The target is an XkdX family protein from Bacillus, possibly a single domain of it, and the binder is a nanobody of 121 residues.

Target sequence: MKKLNFWVYALFYKWASTEMVKQAMGYNDCSAEDLAEGVAAHYITPEEFQEITGETYENYKNVMS

Starting nanobody: QVQLVESGGGLVQAGGSLRLSCAASGFTSPIYGAWWYRQAPGKEREWVAAIILEIGLTWYADSVKGRFTISRDNAKNTVYLQMNSLKPEDTAVYYCNVLSRDSSGRVRQYWGQGTQVTVSA

Predicted starting complex, target first:
């Protein structure tokens, strides 16, 4: 449960851009839930979450609670 | 000249094993991550396994977990997929994919041409 999605690590280490992760989401290689786990673990920022998903992290978190 | 060369595919009976290799050459930057996808005729591309090369962290699709192992040899710039207990359902073209930087410093994905794996009943 502590292992995050590949693309979360790629963003953290700056091996991927937010645009690459948007593309990965289109192929179902990464989900909004995967990214939210990355924000909670402090590997990606809420701003990166919003740039990738189009939704603020706060709004996403409230809907999922 | 950047090049990914996949090898190790072939025909094998169910229950058998194959080891795929993906040899990378011509890269001027480190390979940060690698993964294998597969695509059978008439099916969508399926993600199989991934690895972060620096730290060795791995991921597997549920359909292959416990049977396939992704690994790397950083000295040879090569990624491997060990496939054990093969099933006819594993029949597909397997593609190697890597993450690295181009000459301008932008991160890009690079794809191989694929290697055929056929598992007979």
């Amino acid at each position: 449960m502590k292992k995050l999605n590949f693309w979360v690590y790629a963003l953290f280490y700056k091996w991927a851009s937010t645009e690459m992760v948007k593309q990965a989401m289109g192929y179902n290689d990464c989900s909004a839930e995967d990214l939210a786990e990355g924000v909670a673990a402090h590997y990606i920022t809420p701003e990166e979450f919003q740039e990738i998903t189009g939704e603020t992290y706060e709004n996403y978190k409230n809907v999922m609670s | 000249q950047v090049q990914l060369v996949e090898s190790g595919g072939g025909l094998v009976q169910a229950g058998g094993s194959l080891r795929l290799s993906c040899a990378a050459s011509g890269f001027t930057s480190p390979i940060y991550g690698a993964w294998w996808y597969r695509q059978a005729p008439g099916k969508e591309r399926e993600w199989v396994a991934a690895i972060i090369l620096e730290i060795g962290l791995t991921w597997y699709a549920d359909s292959v977990k416990g049977r396939f192992t992704i690994s790397r040899d950083n000295a040879k710039n090569t990624v491997y997929l060990q496939m054990n207990s093969l099933k006819p359902e594993d029949t597909a073209v397997y593609y190697c994919n890597v993450l690295s930087r181009d000459s301008s410093g932008r991160v890009r994905q690079y794809w191989g041409q694929g290697t055929q794996v056929t598992v007979s009943a």

The target site includes Phe6, Trp7, Tyr9, Ala10, Tyr13, Met20 and Tyr27 in helices, and Lys3 to Asn5, Lys14 to Ser17, Asn28 and Asp29 in loops. Numbering runs sequentially along each chain and follows no antibody scheme. All structures and binding outcomes here are predictions, with no measurements behind them. Each variant is made from the best design so far, called the parent sequence, and compared with it.

What does L57E do in the binder's CDR2? The starting nanobody has no reliable placement on the target, so Leu57 has no assignable partners.

Result: Predicted affinity stays about the same. With a negative charge in place of leucine, the binding mode remains uncertain, and the parent sequence stands.

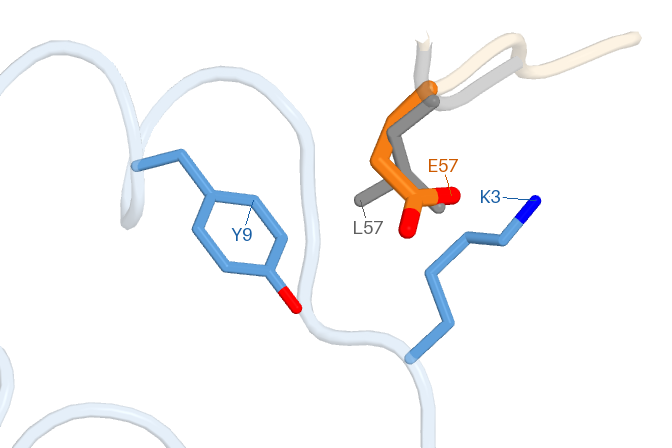
L57E is shown with target Lys3 and Tyr9, with the old side chain gray, the new one orange and target residues blue. Only one of the repeated predictions is pictured each time, with dashes for its possible hydrogen bonds; some don't hold up in repeat predictions, and the text doesn't count them.

What about A50W and L57D in CDR2 with V107W in CDR3, all at positions without established contacts?

Result: Predicted affinity falls. Two bulky rings and a carboxylate bring no dependable docking, so there are no contacts to explain the loss.

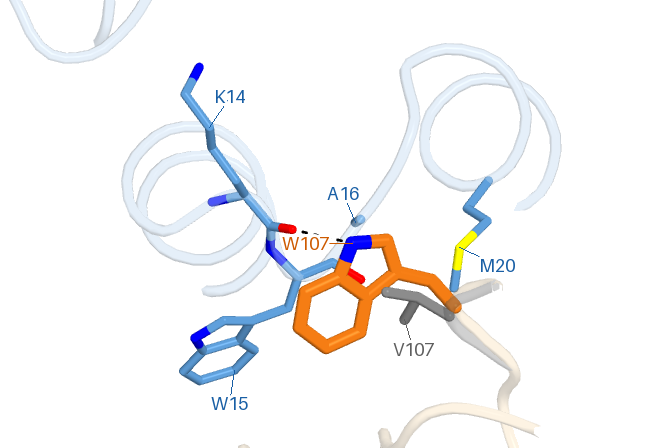
V107W appears with target Lys14, Trp15, Ala16 and Met20.

How does the binder respond to one replacement in each CDR, G33V, W59E and L99Y? The old residues' partners are again unknown.

Result: This variant falls in predicted affinity. It enlarges two residues and trades an aromatic ring for a charge, but the complex is too uncertain to show which change matters.

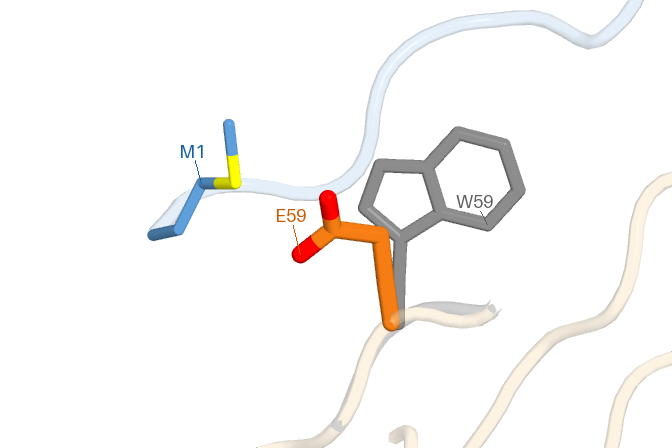
W59E is shown with target Met1, with the old binder laid onto the new pose.

Does an aromatic ring in place of the CDR2 leucine, L57F, make a difference?

Result: Predicted affinity hardly moves. The larger hydrophobic side chain leaves the nanobody's placement unresolved.

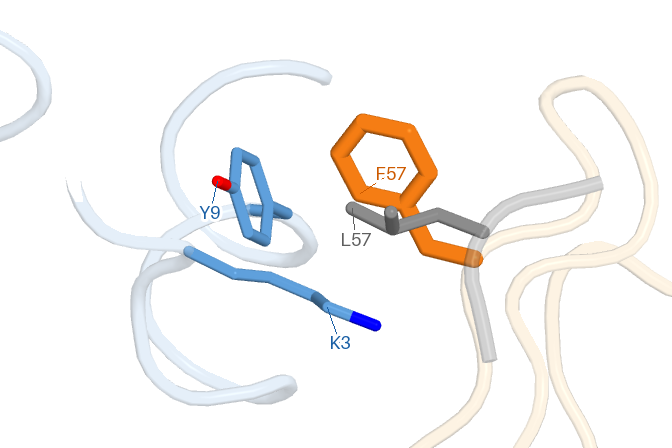
L57F is drawn with target Tyr9 and Lys3.

And L57I, which keeps that leucine's size but moves its branch toward the backbone?

Result: Predicted affinity is again level, with no clear docking. Glutamate, phenylalanine and isoleucine behave alike here, suggesting that position 57 is not what limits the starting design.

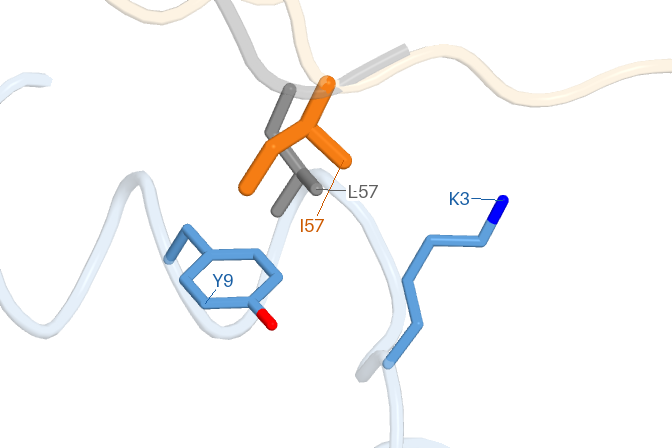
L57I appears alongside target Lys3 and Tyr9.

What follows from L57R with L99Y, replacing two leucines of unknown contacts with a positive charge and a phenol ring?

Result: Predicted affinity falls, and the binding mode stays undefined. Both variants containing L99Y lose ground, which casts suspicion on that tyrosine, although it is never tested alone.

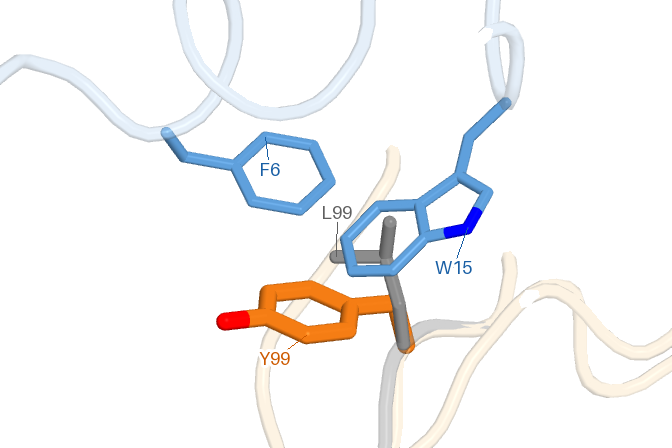
L99Y is shown with target Phe6 and Trp15, with the old binder laid onto the new pose.

What happens with V107P alone, at a CDR3 valine with no established partner?

Result: Predicted affinity rises sharply, and this variant becomes the parent sequence. The nanobody now docks in a defined way, with Pro107 against target Trp15, Ala16 and Met20. Proline restricts the backbone and offers a compact nonpolar ring, so it may hold CDR3 in a shape that suits this hydrophobic patch.

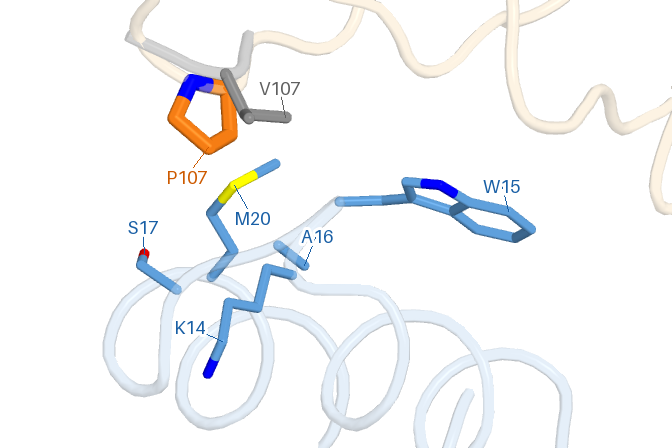
V107P is drawn with target Lys14, Trp15, Ala16, Ser17 and Met20.

How do Y32N and I52M fare? In CDR1, Tyr32 rests on target Trp15, while Ile52 in CDR2 meets target Phe6, Tyr9 and Trp15.

Result: Predicted affinity is essentially unchanged, and the pair is not kept. Asn32 still touches Trp15, and Met52 retains the isoleucine's partners while adding Ala10. Among other shifts, target Asp29 gains a salt bridge with binder Arg45 but loses its hydrogen bond with binder Tyr37. The gains and losses may cancel.

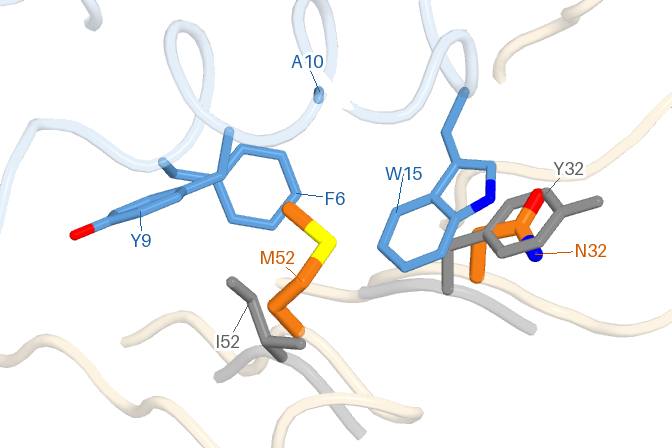
I52M and Y32N appear with target Phe6, Tyr9, Ala10 and Trp15.

What comes of combining L57F with P107L? Binder Leu57 now lies against target Lys3 and Tyr9, and Pro107 against Trp15, Ala16 and Met20.

Result: Predicted affinity falls steeply, and the defined docking disappears. Losing proline is the likelier cause, since leucine is nonpolar too but cannot restrain the loop in the same way. L57F is neutral only in the poorly placed starting design, however, so it may contribute here.

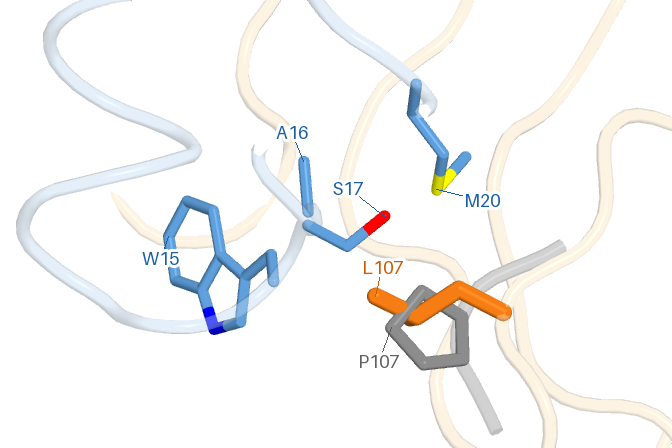
P107L is shown with target Trp15, Ala16, Ser17 and Met20.

What do I55L and G56D do at neighboring CDR2 positions where neither old residue consistently touches the target?

Result: Predicted affinity rises, and both replacements join the parent sequence. Leu55 reaches target Tyr13, while Asp56 finds no lasting partner. Elsewhere, binder Ala50 gains target Phe6, Leu99 trades Trp15 for Trp7, and Tyr37 and Pro107 lose some packing. Leucine's branching may fit the tyrosine ring better, though aspartate could also help by influencing the loop's shape.

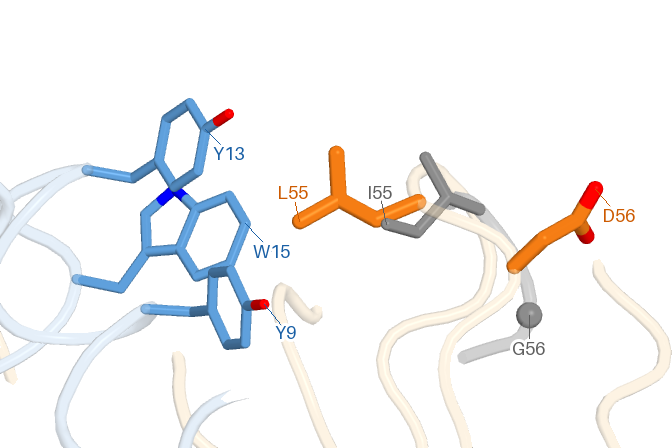
I55L and G56D are drawn with target Tyr9, Tyr13 and Trp15.

What is the effect of I52Y, where the binder's isoleucine sits among target Phe6, Tyr9 and Trp15?

Result: There is a large fall in predicted affinity, and the binder can no longer be placed reliably. Flexible methionine is tolerated here alongside Y32N, so the space between these target rings probably accepts an aliphatic chain but not a broad, rigid phenol.

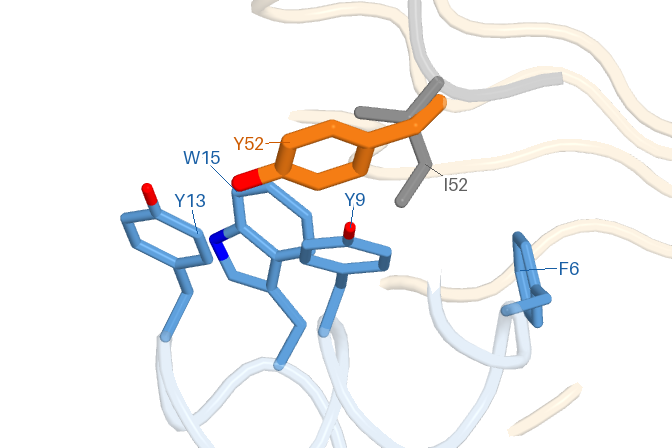
I52Y is laid onto the earlier design's pose, with target Phe6, Tyr9, Tyr13 and Trp15.

How does Y32L with W59F turn out? Binder Tyr32 touches target Trp15. Trp59, in CDR2, spans target Lys3, Asn5, Phe6 and Tyr9 and hydrogen bonds to the Leu4 backbone.

Result: Predicted affinity falls a long way, with no trustworthy complex remaining. Phenylalanine has less surface than tryptophan and lacks its ring NH donor, which could explain the loss. A contribution from Leu32 cannot be excluded.

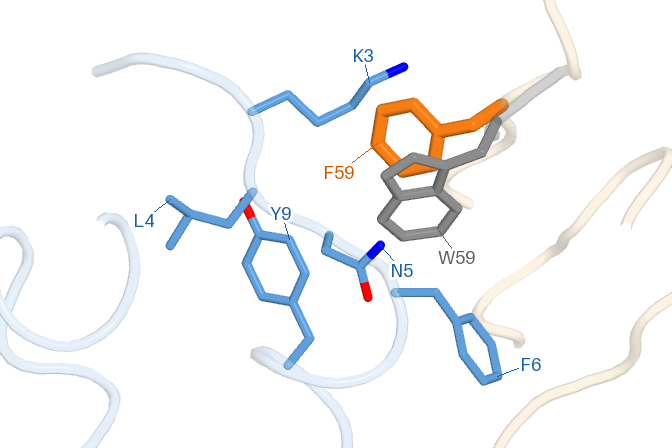
W59F is laid onto the earlier design's pose, with target Lys3, Leu4, Asn5, Phe6 and Tyr9.

What about Y32N and G33I in CDR1 with E54I in CDR2? Tyr32 contacts target Trp15, Gly33 only grazes target Phe6, and Glu54 has no regular partner.

Result: Predicted affinity rises greatly, and all three replacements are carried forward. Each new residue lies against target Trp15, and Asn32 also hydrogen bonds to it. Binder Leu99 gains Trp15 and Met20, while target Phe6 gains binder Trp47 but loses Ile52 and Leu99. Surrounding the target's indole ring with nonpolar side chains and a polar partner plausibly drives the gain, though no single replacement can take the credit.

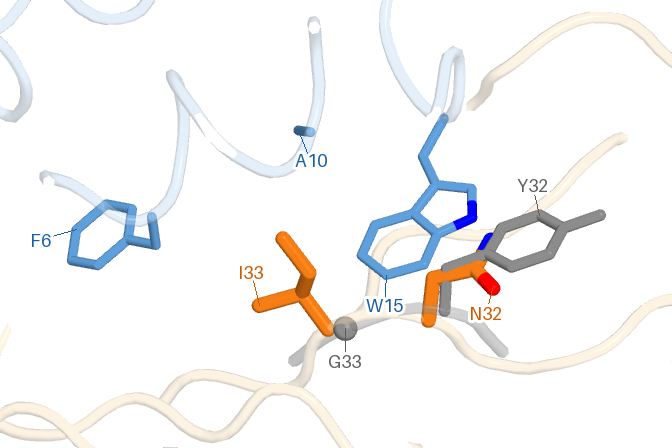
G33I and Y32N appear with target Phe6, Ala10 and Trp15.

What happens with T58W, W59T and P107M? Binder Thr58 makes a backbone hydrogen bond to target Lys3, Trp59 covers the patch around Phe6 and Tyr9, and Pro107 meets Trp15, Ala16 and Met20.

Result: Predicted affinity falls sharply, and the docking becomes uncertain. The variant removes both the broad ring at 59 and the proline at 107, and a tryptophan one position earlier apparently cannot compensate. This agrees with the other losses involving those residues without isolating either.

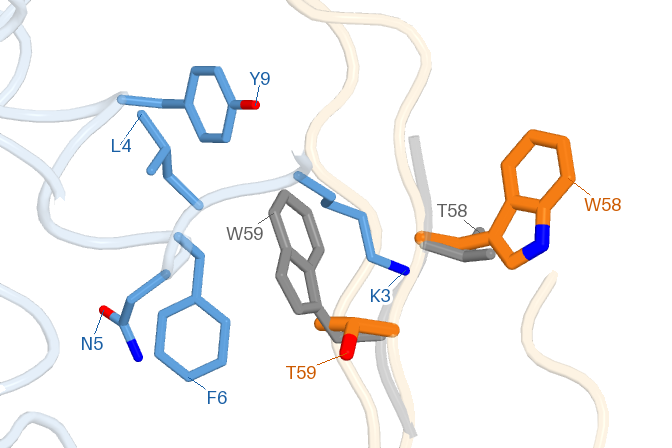
W59T and T58W are laid onto the earlier design's pose, with target Lys3, Leu4, Asn5, Phe6 and Tyr9.

How do W35I, R101W and Q109Y act together? Trp35 in CDR1 contacts target Phe6 and Trp7. In CDR3, Arg101 hydrogen bonds to the target's Lys14 backbone, and Gln109 lies against its Trp7 and Met20.

Result: Predicted affinity falls by a wide margin. Yet all three positions keep their partners, Trp101 adds Trp15, and Tyr109 adds a hydrogen bond to the Met20 backbone. Other contacts shift both ways, including binder Leu99 leaving target Trp15. The contacts do not readily explain so large a loss, although the smaller Ile35 may fill its space less well.

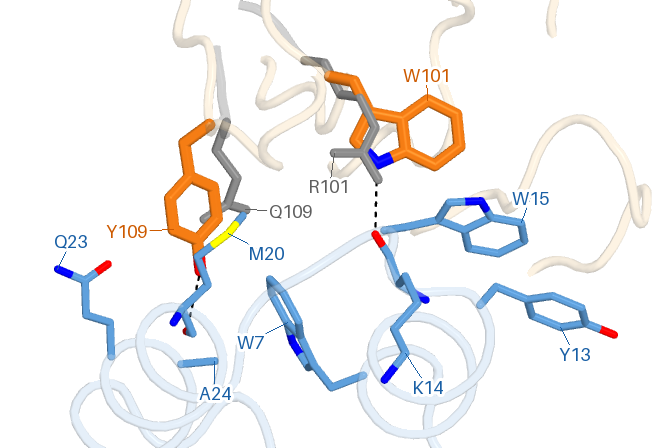
Q109Y and R101W are shown with target residues including Trp7, Lys14, Trp15 and Met20.

What do L99G and R108K do in CDR3? Leu99 sits against target Trp15 and Met20, whereas Arg108 just brushes Met20.

Result: The fall in predicted affinity is large. Gly99 keeps no consistent contact, while Lys108 remains as marginal as the arginine. The hydrogen bonds from binder Asn32 to target Trp15 and from Tyr37 to Asp29 also vanish, despite some new contacts elsewhere. Glycine probably leaves a cavity and loosens the loop, making it the likelier cause.

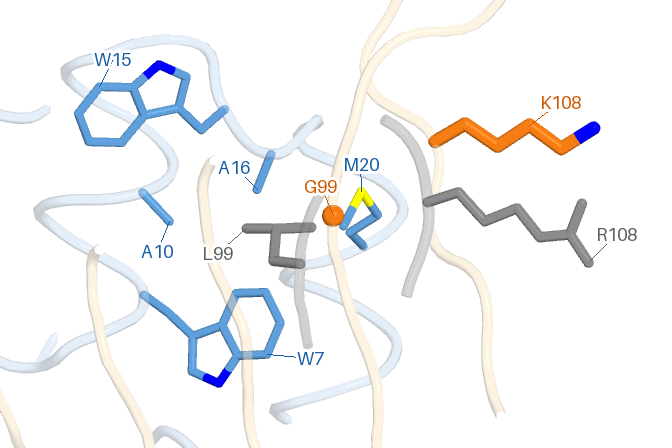
L99G and R108K appear with target Trp7, Ala10, Trp15, Ala16 and Met20.

What does W35M do on its own, where the binder's tryptophan meets target Phe6 and Trp7?

Result: Predicted affinity falls. Met35 touches the same rings, but binder Leu55 loses target Tyr13 and Leu57 loses Lys3 and Tyr9, while contacts form with target Ala10 and Tyr27. Tryptophan's broad, flat face may set the binder's angle in a way that smaller side chains cannot, which would also fit the loss in the variant containing W35I.

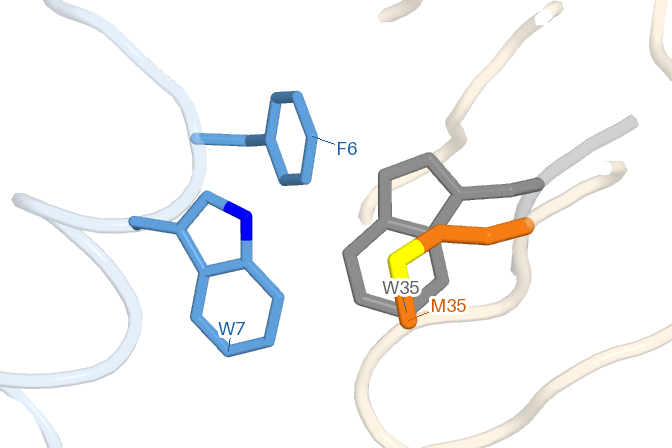
W35M is drawn with target Phe6 and Trp7.

How does the combination of I54M, L99W and Q109K fare? Binder Ile54 touches target Trp15, Leu99 touches Trp15 and Met20, and Gln109 touches Trp7 and Met20.

Result: Predicted affinity falls heavily, and no dependable binding mode survives. Tryptophan may crowd the space that leucine fills, and lysine would bring a charge to a nonpolar patch, but the three effects cannot be separated.

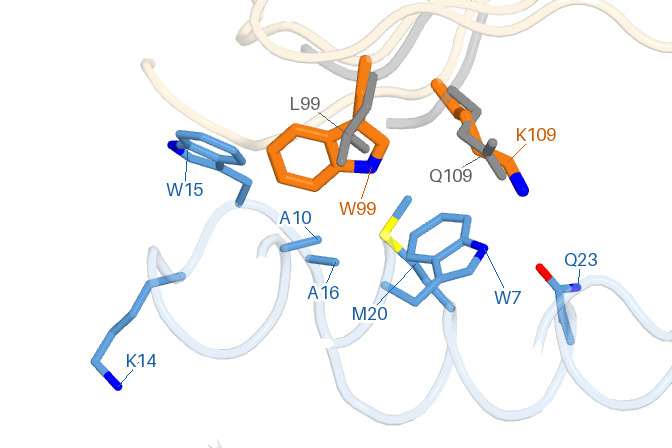
L99W and Q109K are laid onto the earlier design's pose, with target residues including Trp7, Trp15 and Met20.

The best design overall carries Y32N, G33I, E54I, I55L, G56D and V107P. Its predicted affinity is far above that of the starting nanobody, and its interface is modelled with confidence.

Its sequence is: QVQLVESGGGLVQAGGSLRLSCAASGFTSPINIAWWYRQAPGKEREWVAAIILILDLTWYADSVKGRFTISRDNAKNTVYLQMNSLKPEDTAVYYCNVLSRDSSGRPRQYWGQGTQVTVSA

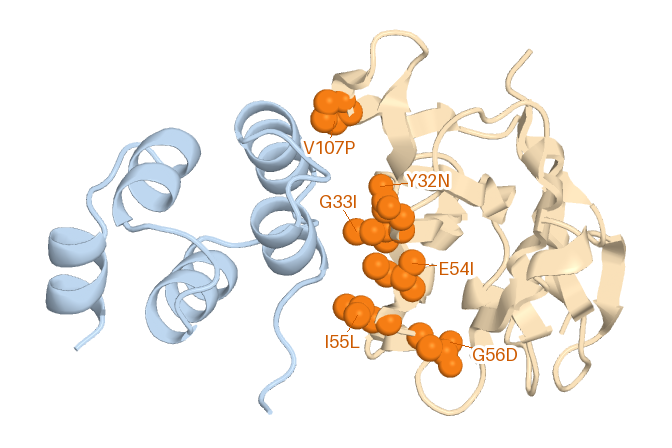
The whole final complex shows the target in pale blue and the binder in pale orange, with side chains that differ from the start as orange spheres.

What does this target want from a binder? The predictions favor a closely fitted, mostly nonpolar surface around its aromatic residues. Target Trp15 is the center, surrounded by binder Ile33, Ile52, Ile54, Leu99 and Pro107, with Asn32 supplying a hydrogen bond. Proline at 107 has the clearest individual support, while medium-sized aliphatic side chains appear to suit 33, 52, 54 and 99, as leucine does at 55 beside target Tyr13.

The predictions also favor tryptophan at binder position 35, against target Phe6 and Trp7, and probably at 59, where it combines broad packing with a hydrogen bond to the Leu4 backbone. Hydrogen bonds from binder Tyr37, Thr58 and Arg101 to target Asp29, Lys3 and Lys14, respectively, complete the modelled fit. The clearest things to avoid are tyrosine at 52 and a smaller side chain at 35. On the less direct evidence of combined replacements, the predictions also disfavor giving up Trp59 or Pro107, and putting either glycine or a large aromatic ring at 99.